Substitutions in a nanobody against a bacterial ParB/Sulfiredoxin domain

The starting design was a nanobody modelled against a bacterial ParB/Sulfiredoxin domain-containing protein. All structures and outcomes here were computed, and no binding was measured. Residues are numbered sequentially along each chain, not by an antibody scheme.

Target: MKPPLRRIHSDQTLEAGSNGVALEYWRKQPTDDIVNSLQPGQPEPLTVTSDGRILNGNTRIKVLEERGFDVNSLPREVLP

Starting nanobody: EVQLVESGGGLVQAGGSLRLSCVASGITISTIWVAWYRQPPGNERDWVATIYRDDTYYADSVKGRFTVSRDNAKNTLYLQMNSLEPEDTATYYCWDDSFDIWGQGTLVTVSS

Backbone model:
């Protein structure tokens, strides 16, 4: 029973600066590659607080949601 | 513990060059998104440049003048700044997307 993922950055924030560059990069990647990049043990895994706020993975989760992927099913690393 | 430490800032005349360094510890920068931002006096932080693996990206205001690079063996990010202008005056920060961590900053002052 995991809380729903919650992005900590607005769409506006994710579309600007370095985040915007990363967003465009991930929009070009296959869904399977994005999902793999978020797995525990990867360099930049999906990392969240205990209440589901996304600390790492906001751009990739945004892309997966745009594609209709069930992001709440993804494994998470929870920071203390 | 992840830390980012910038260095190499200083006073330089317009038209000059400067190279900034950002030494990372606790994280391997060759496999993640890392960036340079700058904060001009009295203003918000502005994005400057980003590197991810073999790909580099630049804000329009610095394209052709600044080059981001890294030395993987030293786990160090660099910003080579050429053709400096007074509007490049700012505190420069390196930033790591994975942990949303900023360095302490290094001041660059470009005099006319």
């Amino acid at each position: 029973m995991k809380p729903p993922l919650r992005r900590i950055h607005s769409d506006q924030t994710l579309e600007a600066g370095s985040n915007g560059v990363a967003l465009e990069y991930w929009r070009k990647q296959p869904t399977d590659d994005i999902v793999n990049s978020l797995q525990p043990g990867q360099p930049e895994p999906l990392t969240v607080t205990s209440d589901g706020r996304i600390l790492n993975g906001n751009t990739r989760i945004k892309v997966l949601e745009e594609r209709g992927f069930d992001v709440n099913s993804l494994p998470r690393e929870v920071l203390p | 513990e992840v830390q980012l430490v910038e260095s190499g800032g200083g006073l330089v005349q317009a038209g000059g060059s400067l190279r900034l360094s950002c030494v990372a510890s606790g994280i391997t920068i060759s496999t993640i998104w890392v960036a340079w931002y700058r904060q001009p006096p009295g203003n918000e932080r502005d994005w400057v440049a980003t590197i991810y693996r073999d790909d580099t990206y630049y804000a329009d205001s610095v394209k052709g003048r600044f080059t981001v690079s890294r030395d993987n063996a030293k786990n160090t990010l660099y910003l080579q700044m050429n053709s400096l202008e007074p509007e490049d005056t700012a505190t420069y920060y390196c930033w790591d997307d994975s942990f949303d961590i900023w360095g302490q900053g290094t001041l660059v002052t470009v005099s006319s």

The nanobody sat against a target helix. Its Trp33 covered the target's Val21, Ala22 and Tyr25, while Tyr52 lay on Tyr25 and Tyr57 on Val21. Nanobody residues Tyr37, Trp47, Thr50 and Trp95 surrounded target Ser18, and CDR1 and CDR3 reached the target loop bearing Pro43 and Glu44.

The first step, Y52E, replaced the CDR2 ring resting on target Tyr25. The variant ranked far lower than the start, and no reliable binding pose emerged. A small, charged carboxylate was probably a poor partner for an aromatic surface.

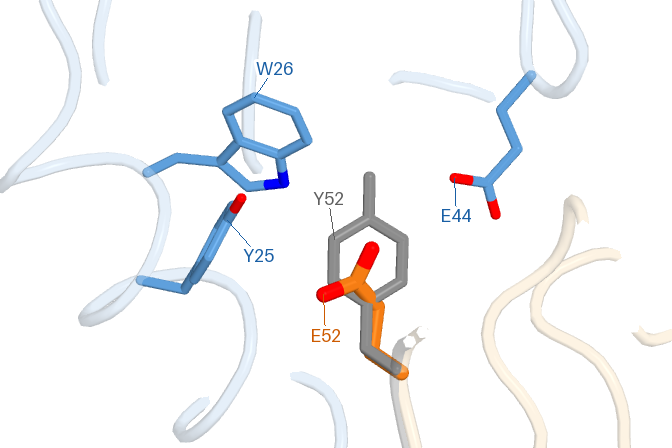
Y52E laid onto the starting pose near target Tyr25, Trp26 and Glu44, with the old side chain gray, the new one orange and target residues blue. These views use one predicted model apiece and draw its polar contacts as dashes; the text goes by what most predictions agree on, which may be fewer bonds.

Y52F/Y57M/D97N changed the tyrosines on target Tyr25 and Val21, along with an aspartate lying near the like charge of target Glu44. This was predicted to destabilize the complex severely. Its placement was uncertain, so the contacts could not identify a cause.

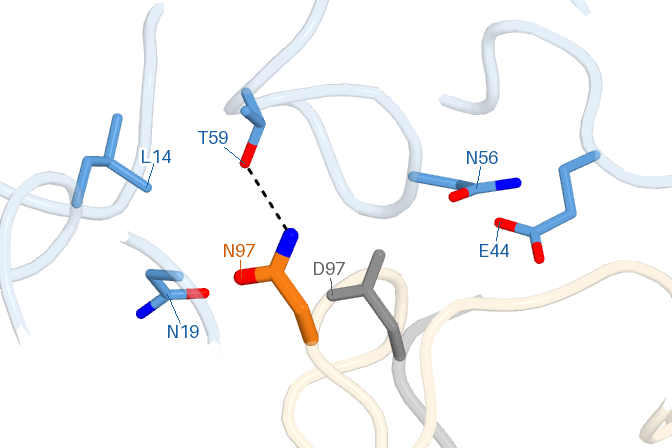
D97N near target Asn19, Glu44 and Thr59.

D100Y put a ring at a CDR3 position with no lasting target contact. The rank was essentially unchanged, and the start remained the current lead. The tyrosine reached target His9, apparently to little benefit by itself.

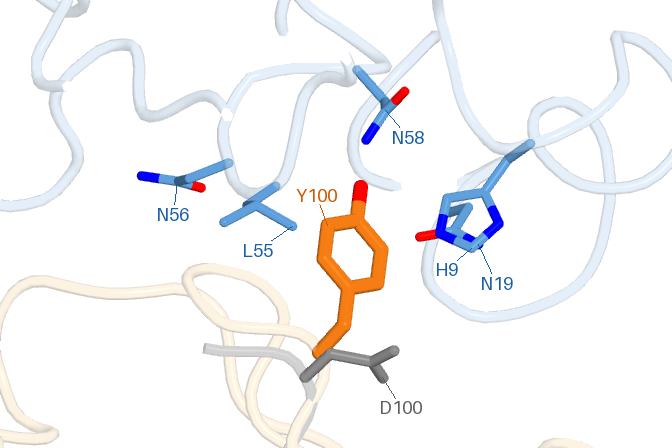
D100Y near target His9 and Asn19.

T56I altered a CDR2 threonine that had no consistent partner on the target. It ranked level with the current lead and was not kept. Isoleucine also stayed clear of the target, which likely explained the indifference.

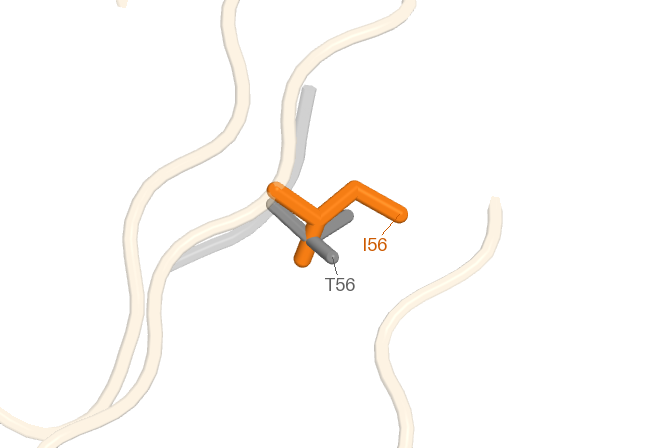
T56I, with no target residue close enough to draw.

Y52R/Y57T/D97S removed the rings on target Tyr25 and Val21 and the charge near Glu44. The design ranked much lower and could not be placed with confidence. Losing aromatic cover over the helix was a plausible cause.

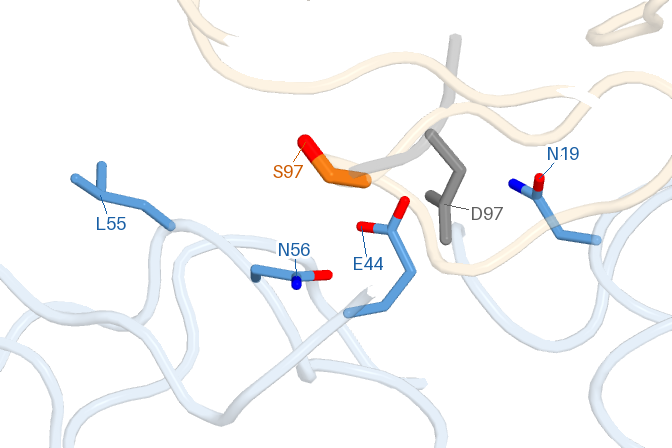
D97S near target Asn19, Glu44 and Asn56.

Next came I32H/A35Y/D97T. Ile32 had rested against target Glu44, Asp97 lay near it, and Ala35 grazed target Ser18. Strong destabilization was predicted, with no dependable pose. A tyrosine may not have fitted in alanine's space, though that substitution was not tested alone.

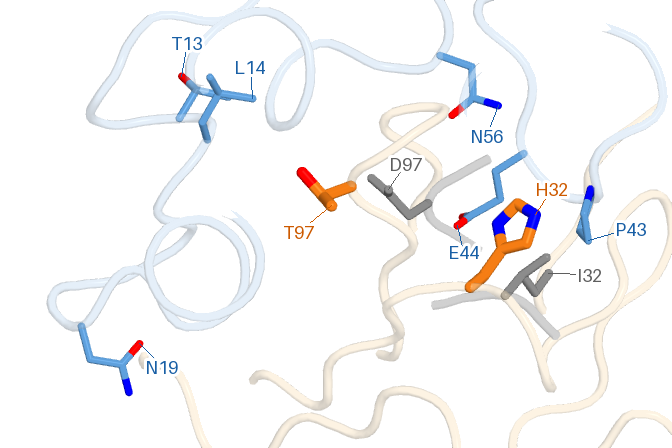
I32H and D97T near target Asn19, Pro43 and Glu44.

W33N/Y57W/S98A changed the tryptophan spanning target Val21, Ala22 and Tyr25, the tyrosine on Val21, and a serine hydrogen-bonded to target Glu44. It ranked far below the current lead and lacked a credible pose. Asparagine could hardly replace the broad indole, and alanine had no hydroxyl to donate, so either might have contributed.

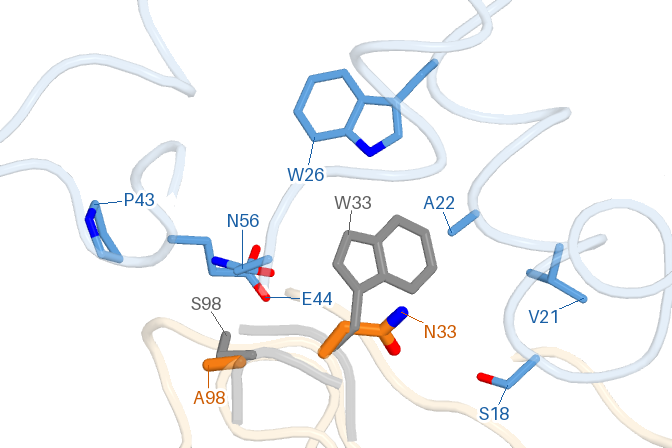
W33N and S98A laid onto the starting pose near target Val21, Ala22 and Glu44.

I32Y enlarged the side chain lying against target Glu44. The variant ranked lower. The new ring only brushed Pro43 and Glu44, and Glu44 gave up its hydrogen bonds with nanobody Ser98 and the Trp33 backbone while gaining one with Tyr52. The bulk seemed to disturb how this loop was held, even though the nearby charge clash disappeared.

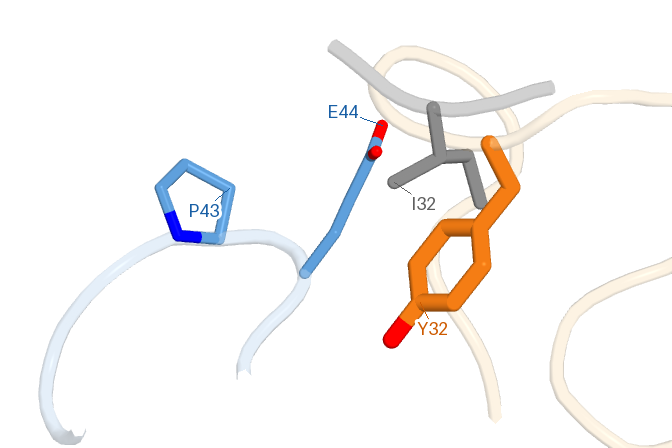
I32Y beside target Pro43 and Glu44.

T31V/I32K/D97N altered the residues on target Pro43 and Glu44 and neutralized the neighboring aspartate. Predicted stability hardly moved, and the current lead stood. Val31 and Lys32 kept the old packing, Asn97 skimmed target Asn19 and Leu55, and the Trp33 backbone bond was lost. Lysine formed no evident salt bridge, so better charge matching alone seemed insufficient.

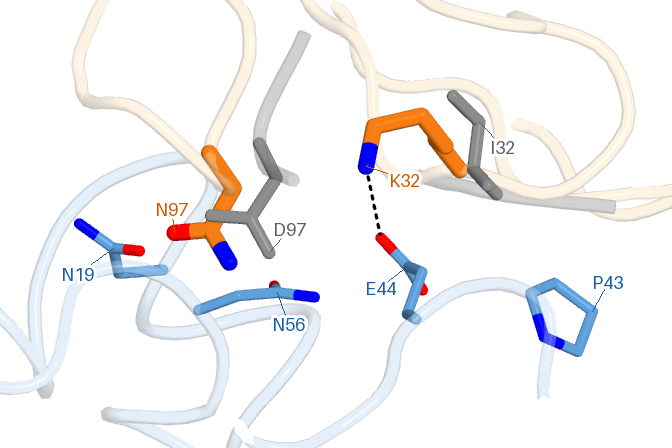
I32K and D97N near target Asn19, Pro43 and Glu44.

T50M/Y57W/S98H replaced the hydroxyls bonded to target Ser18 and Glu44, and the tyrosine on Val21. The rank fell steeply, and the binding pose was unresolved. All the replacements were larger and may have crowded sites suited to the original residues.

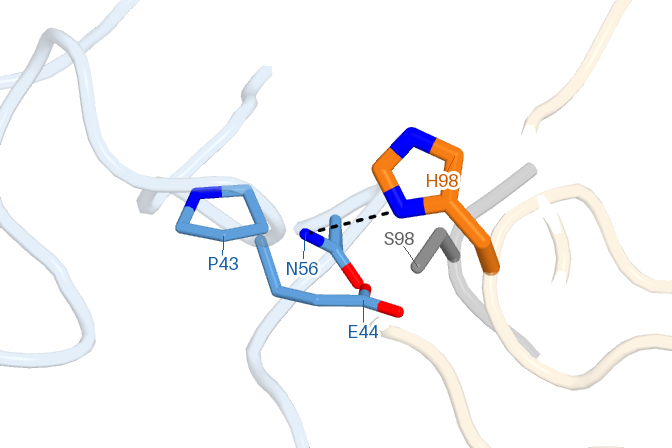
S98H near target Pro43, Glu44 and Asn56.

In T50D/D55N/Y57F, the original residues had bonded to target Ser18, grazed Tyr25 and covered Val21, respectively. This set was predicted to destabilize the complex greatly and gave no trustworthy pose. Burying a charge beside Ser18 could have been costly, as could losing the Tyr57 hydroxyl.

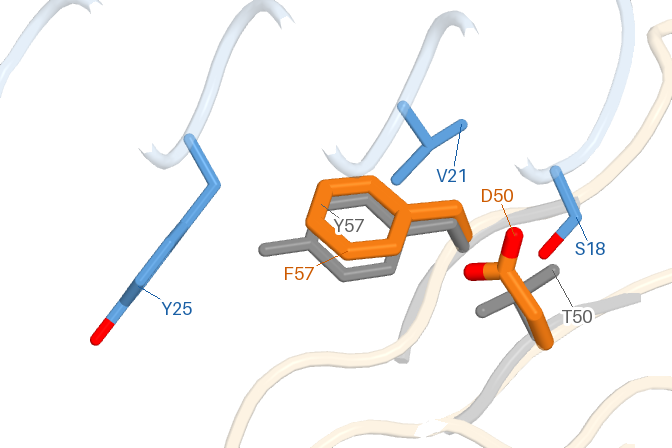
Y57F and T50D laid onto the starting pose near target Ser18, Val21 and Tyr25.

Y52H/D97A/S98G changed the ring on target Tyr25 and trimmed both CDR3 residues near Glu44. It ranked lower. His52 still lay on Tyr25, but Ala97 had no stable partner and Gly98 only skirted target Leu55 and Asn56. The smaller ring or the missing serine hydrogen bond may have been responsible.

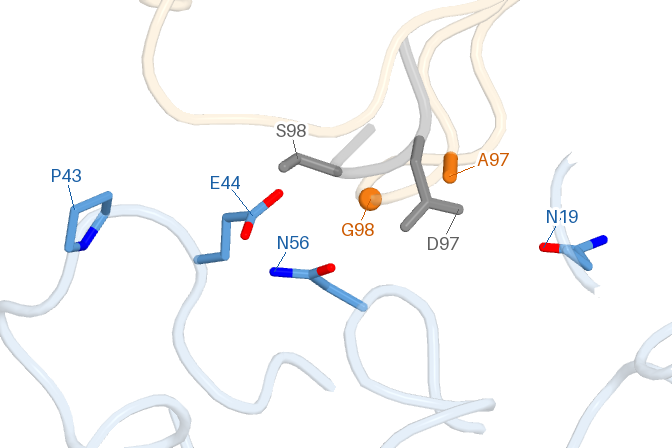
S98G and D97A near target Asn19, Glu44 and Asn56.

I32T made the residue against target Glu44 smaller and polar. The design ranked higher and became the current lead. Thr32 kept the packing, while nanobody Thr31 gained a hydrogen bond to Glu44 and Asp100 one to target His9. The Trp33 backbone bond disappeared, as did the clash between Asp97 and Glu44. A compact hydroxyl side chain probably let the acidic loop settle more comfortably.

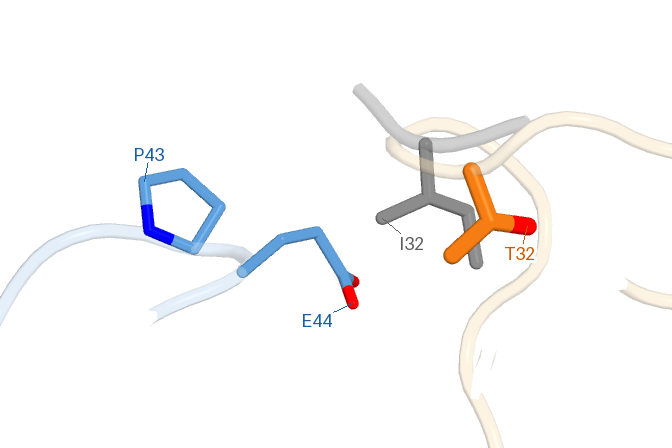
I32T beside target Pro43 and Glu44.

R53L/D97Q/D100Y followed on that background, where Arg53 had no persistent contact, Asp97 grazed target Asn19, and Asp100 bonded to target His9. It was predicted to stabilize the complex and took over as the current lead. Gln97 hydrogen-bonded to target Thr59, Tyr100 lay against His9 and Asn19 and bonded to the latter, and Leu53 brushed Tyr25. Thr32 lost its packing on Glu44. Since D100Y alone had been neutral in the starting design, any benefit from it probably depended on the other changes.

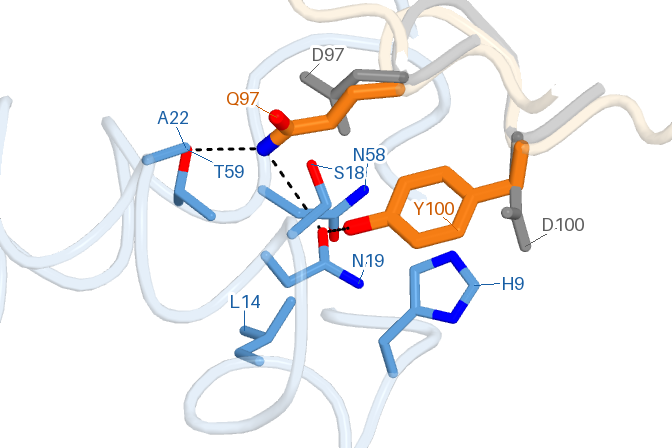
D100Y and D97Q near target His9, Asn19 and Thr59.

V34M/D55R/T56I changed two residues without regular target contacts and Asp55, at the edge of target Tyr25. This ranked higher and was carried forward as the current lead. Arg55 lay against Tyr25, while Met34 and Ile56 stayed off the target. Thr32 replaced Thr31 in bonding to Glu44, and Gln97 and Phe99 gained packing on target Asn19 and Asn56. Arginine's flat, cationic end suits an aromatic ring, making it a likely but unproven contributor.

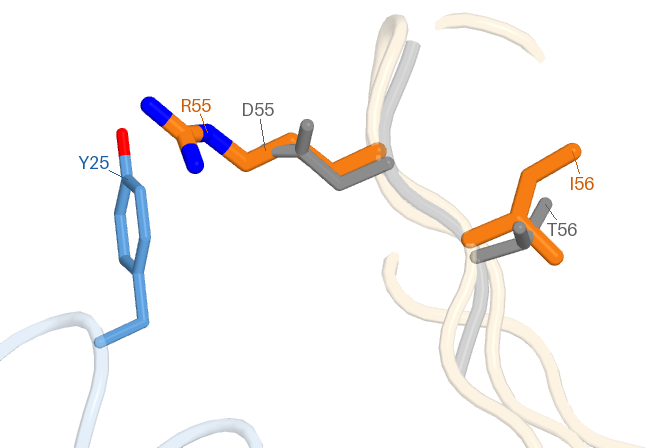
D55R and T56I with target Tyr25.

T31I/Y57W/Y100M replaced the residues on target Pro43, on Val21, and on His9 and Asn19. The variant ranked far lower than the current lead. Ile31 and Trp57 kept their partners, but Met100 held only His9. The hydrogen bonds from nanobody Gln97 to Asn19 and from Thr32 to Glu44 also vanished, suggesting that greasy contact could not replace the polar network.

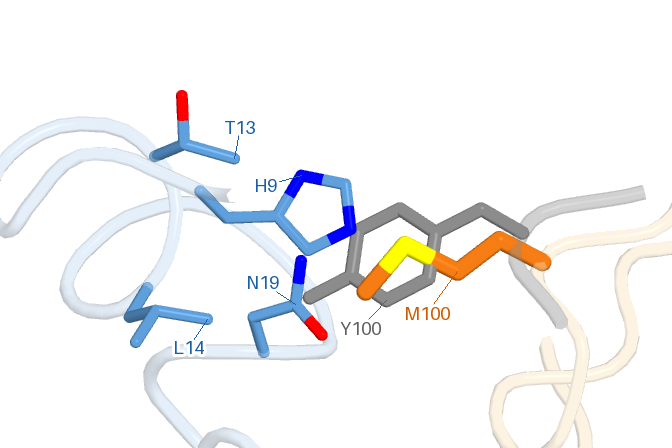
Y100M near target His9 and Asn19.

Y52F/Y57F/Y100D stripped the hydroxyls from the rings on target Tyr25 and Val21 and removed the ring on His9 and Asn19. A large destabilization was predicted. Both phenylalanines stayed in contact, with Phe52 also reaching target Trp26, but Asp100 scarcely met His9. Gln97 let go of Asn19, and Thr32 lost its bond to Glu44. Tyr100 may have been supporting the CDR3 contacts, although the missing hydroxyls could also have mattered.

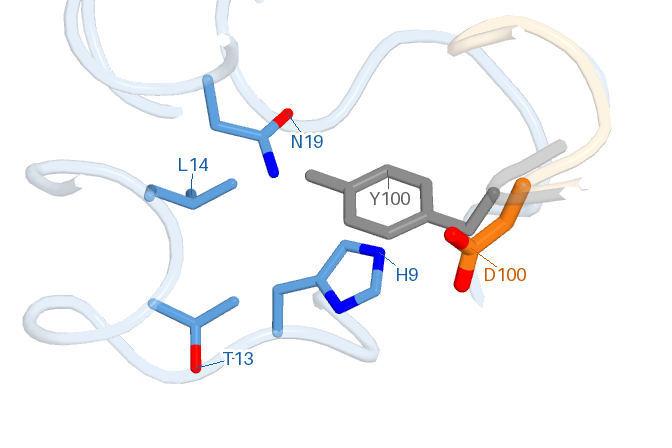
Y100D near target His9 and Asn19.

M34L exchanged a CDR1 residue that did not engage the target. The rank stayed about the same, and Met34 was retained. Leucine made no lasting contact either, consistent with a position that tolerated similar hydrophobic residues.

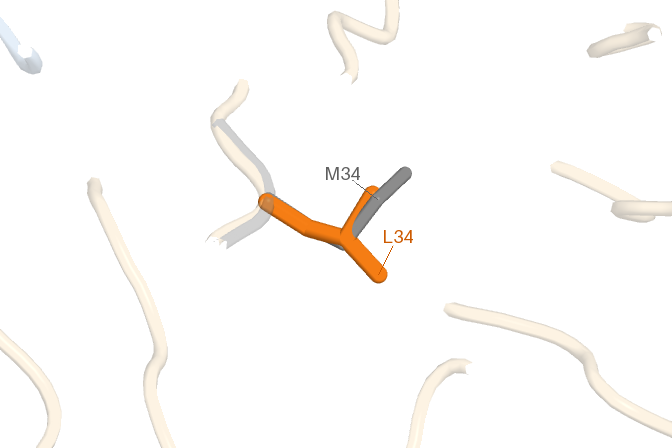
M34L, with no target residue near enough to draw.

The best design carried I32T/V34M/R53L/D55R/T56I/D97Q/D100Y. It ranked far higher than the start, and its interface was confidently predicted.

Final nanobody: EVQLVESGGGLVQAGGSLRLSCVASGITISTTWMAWYRQPPGNERDWVATIYLDRIYYADSVKGRFTVSRDNAKNTLYLQMNSLEPEDTATYYCWDQSFYIWGQGTLVTVSS

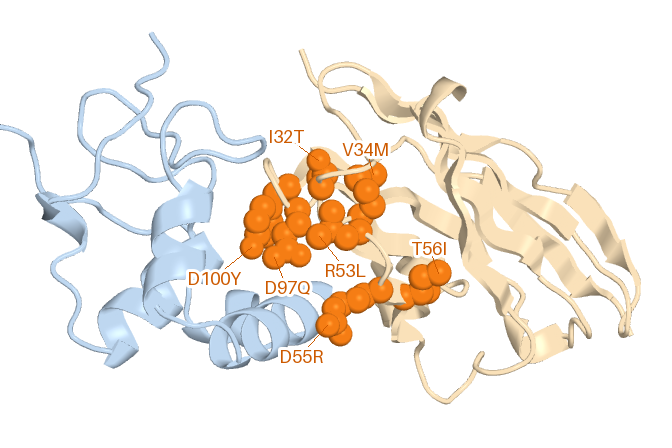
The final complex, with the target pale blue, the nanobody pale orange and the side chains that differ from the start as orange spheres.

Overall, the predictions favored aromatic cover over target Val21, Ala22 and Tyr25, supplied by nanobody Trp33, Tyr52 and Tyr57, with Arg55 alongside. Target Ser18 was held by hydrogen bonds from Tyr37 and Thr50, flanked by Trp47 and Trp95. At target Glu44, the preference was for small hydroxyl side chains, Thr32 and Ser98, with Thr31 on Pro43. The best design also used a neutral amide at 97 for target Asn19 and Thr59, tyrosine at 100 for His9 and Asn19, and Phe99 on Leu55 and Asn56. Positions 34 and 56 appeared tolerant.

The predictions argued against a bulky ring at 32, an acid at 52, and giving up Tyr100 once its contacts had formed. Every variant that replaced Trp33, Thr50, Tyr52, Tyr57 or Ser98 ranked lower, although among these only Tyr52 was changed on its own.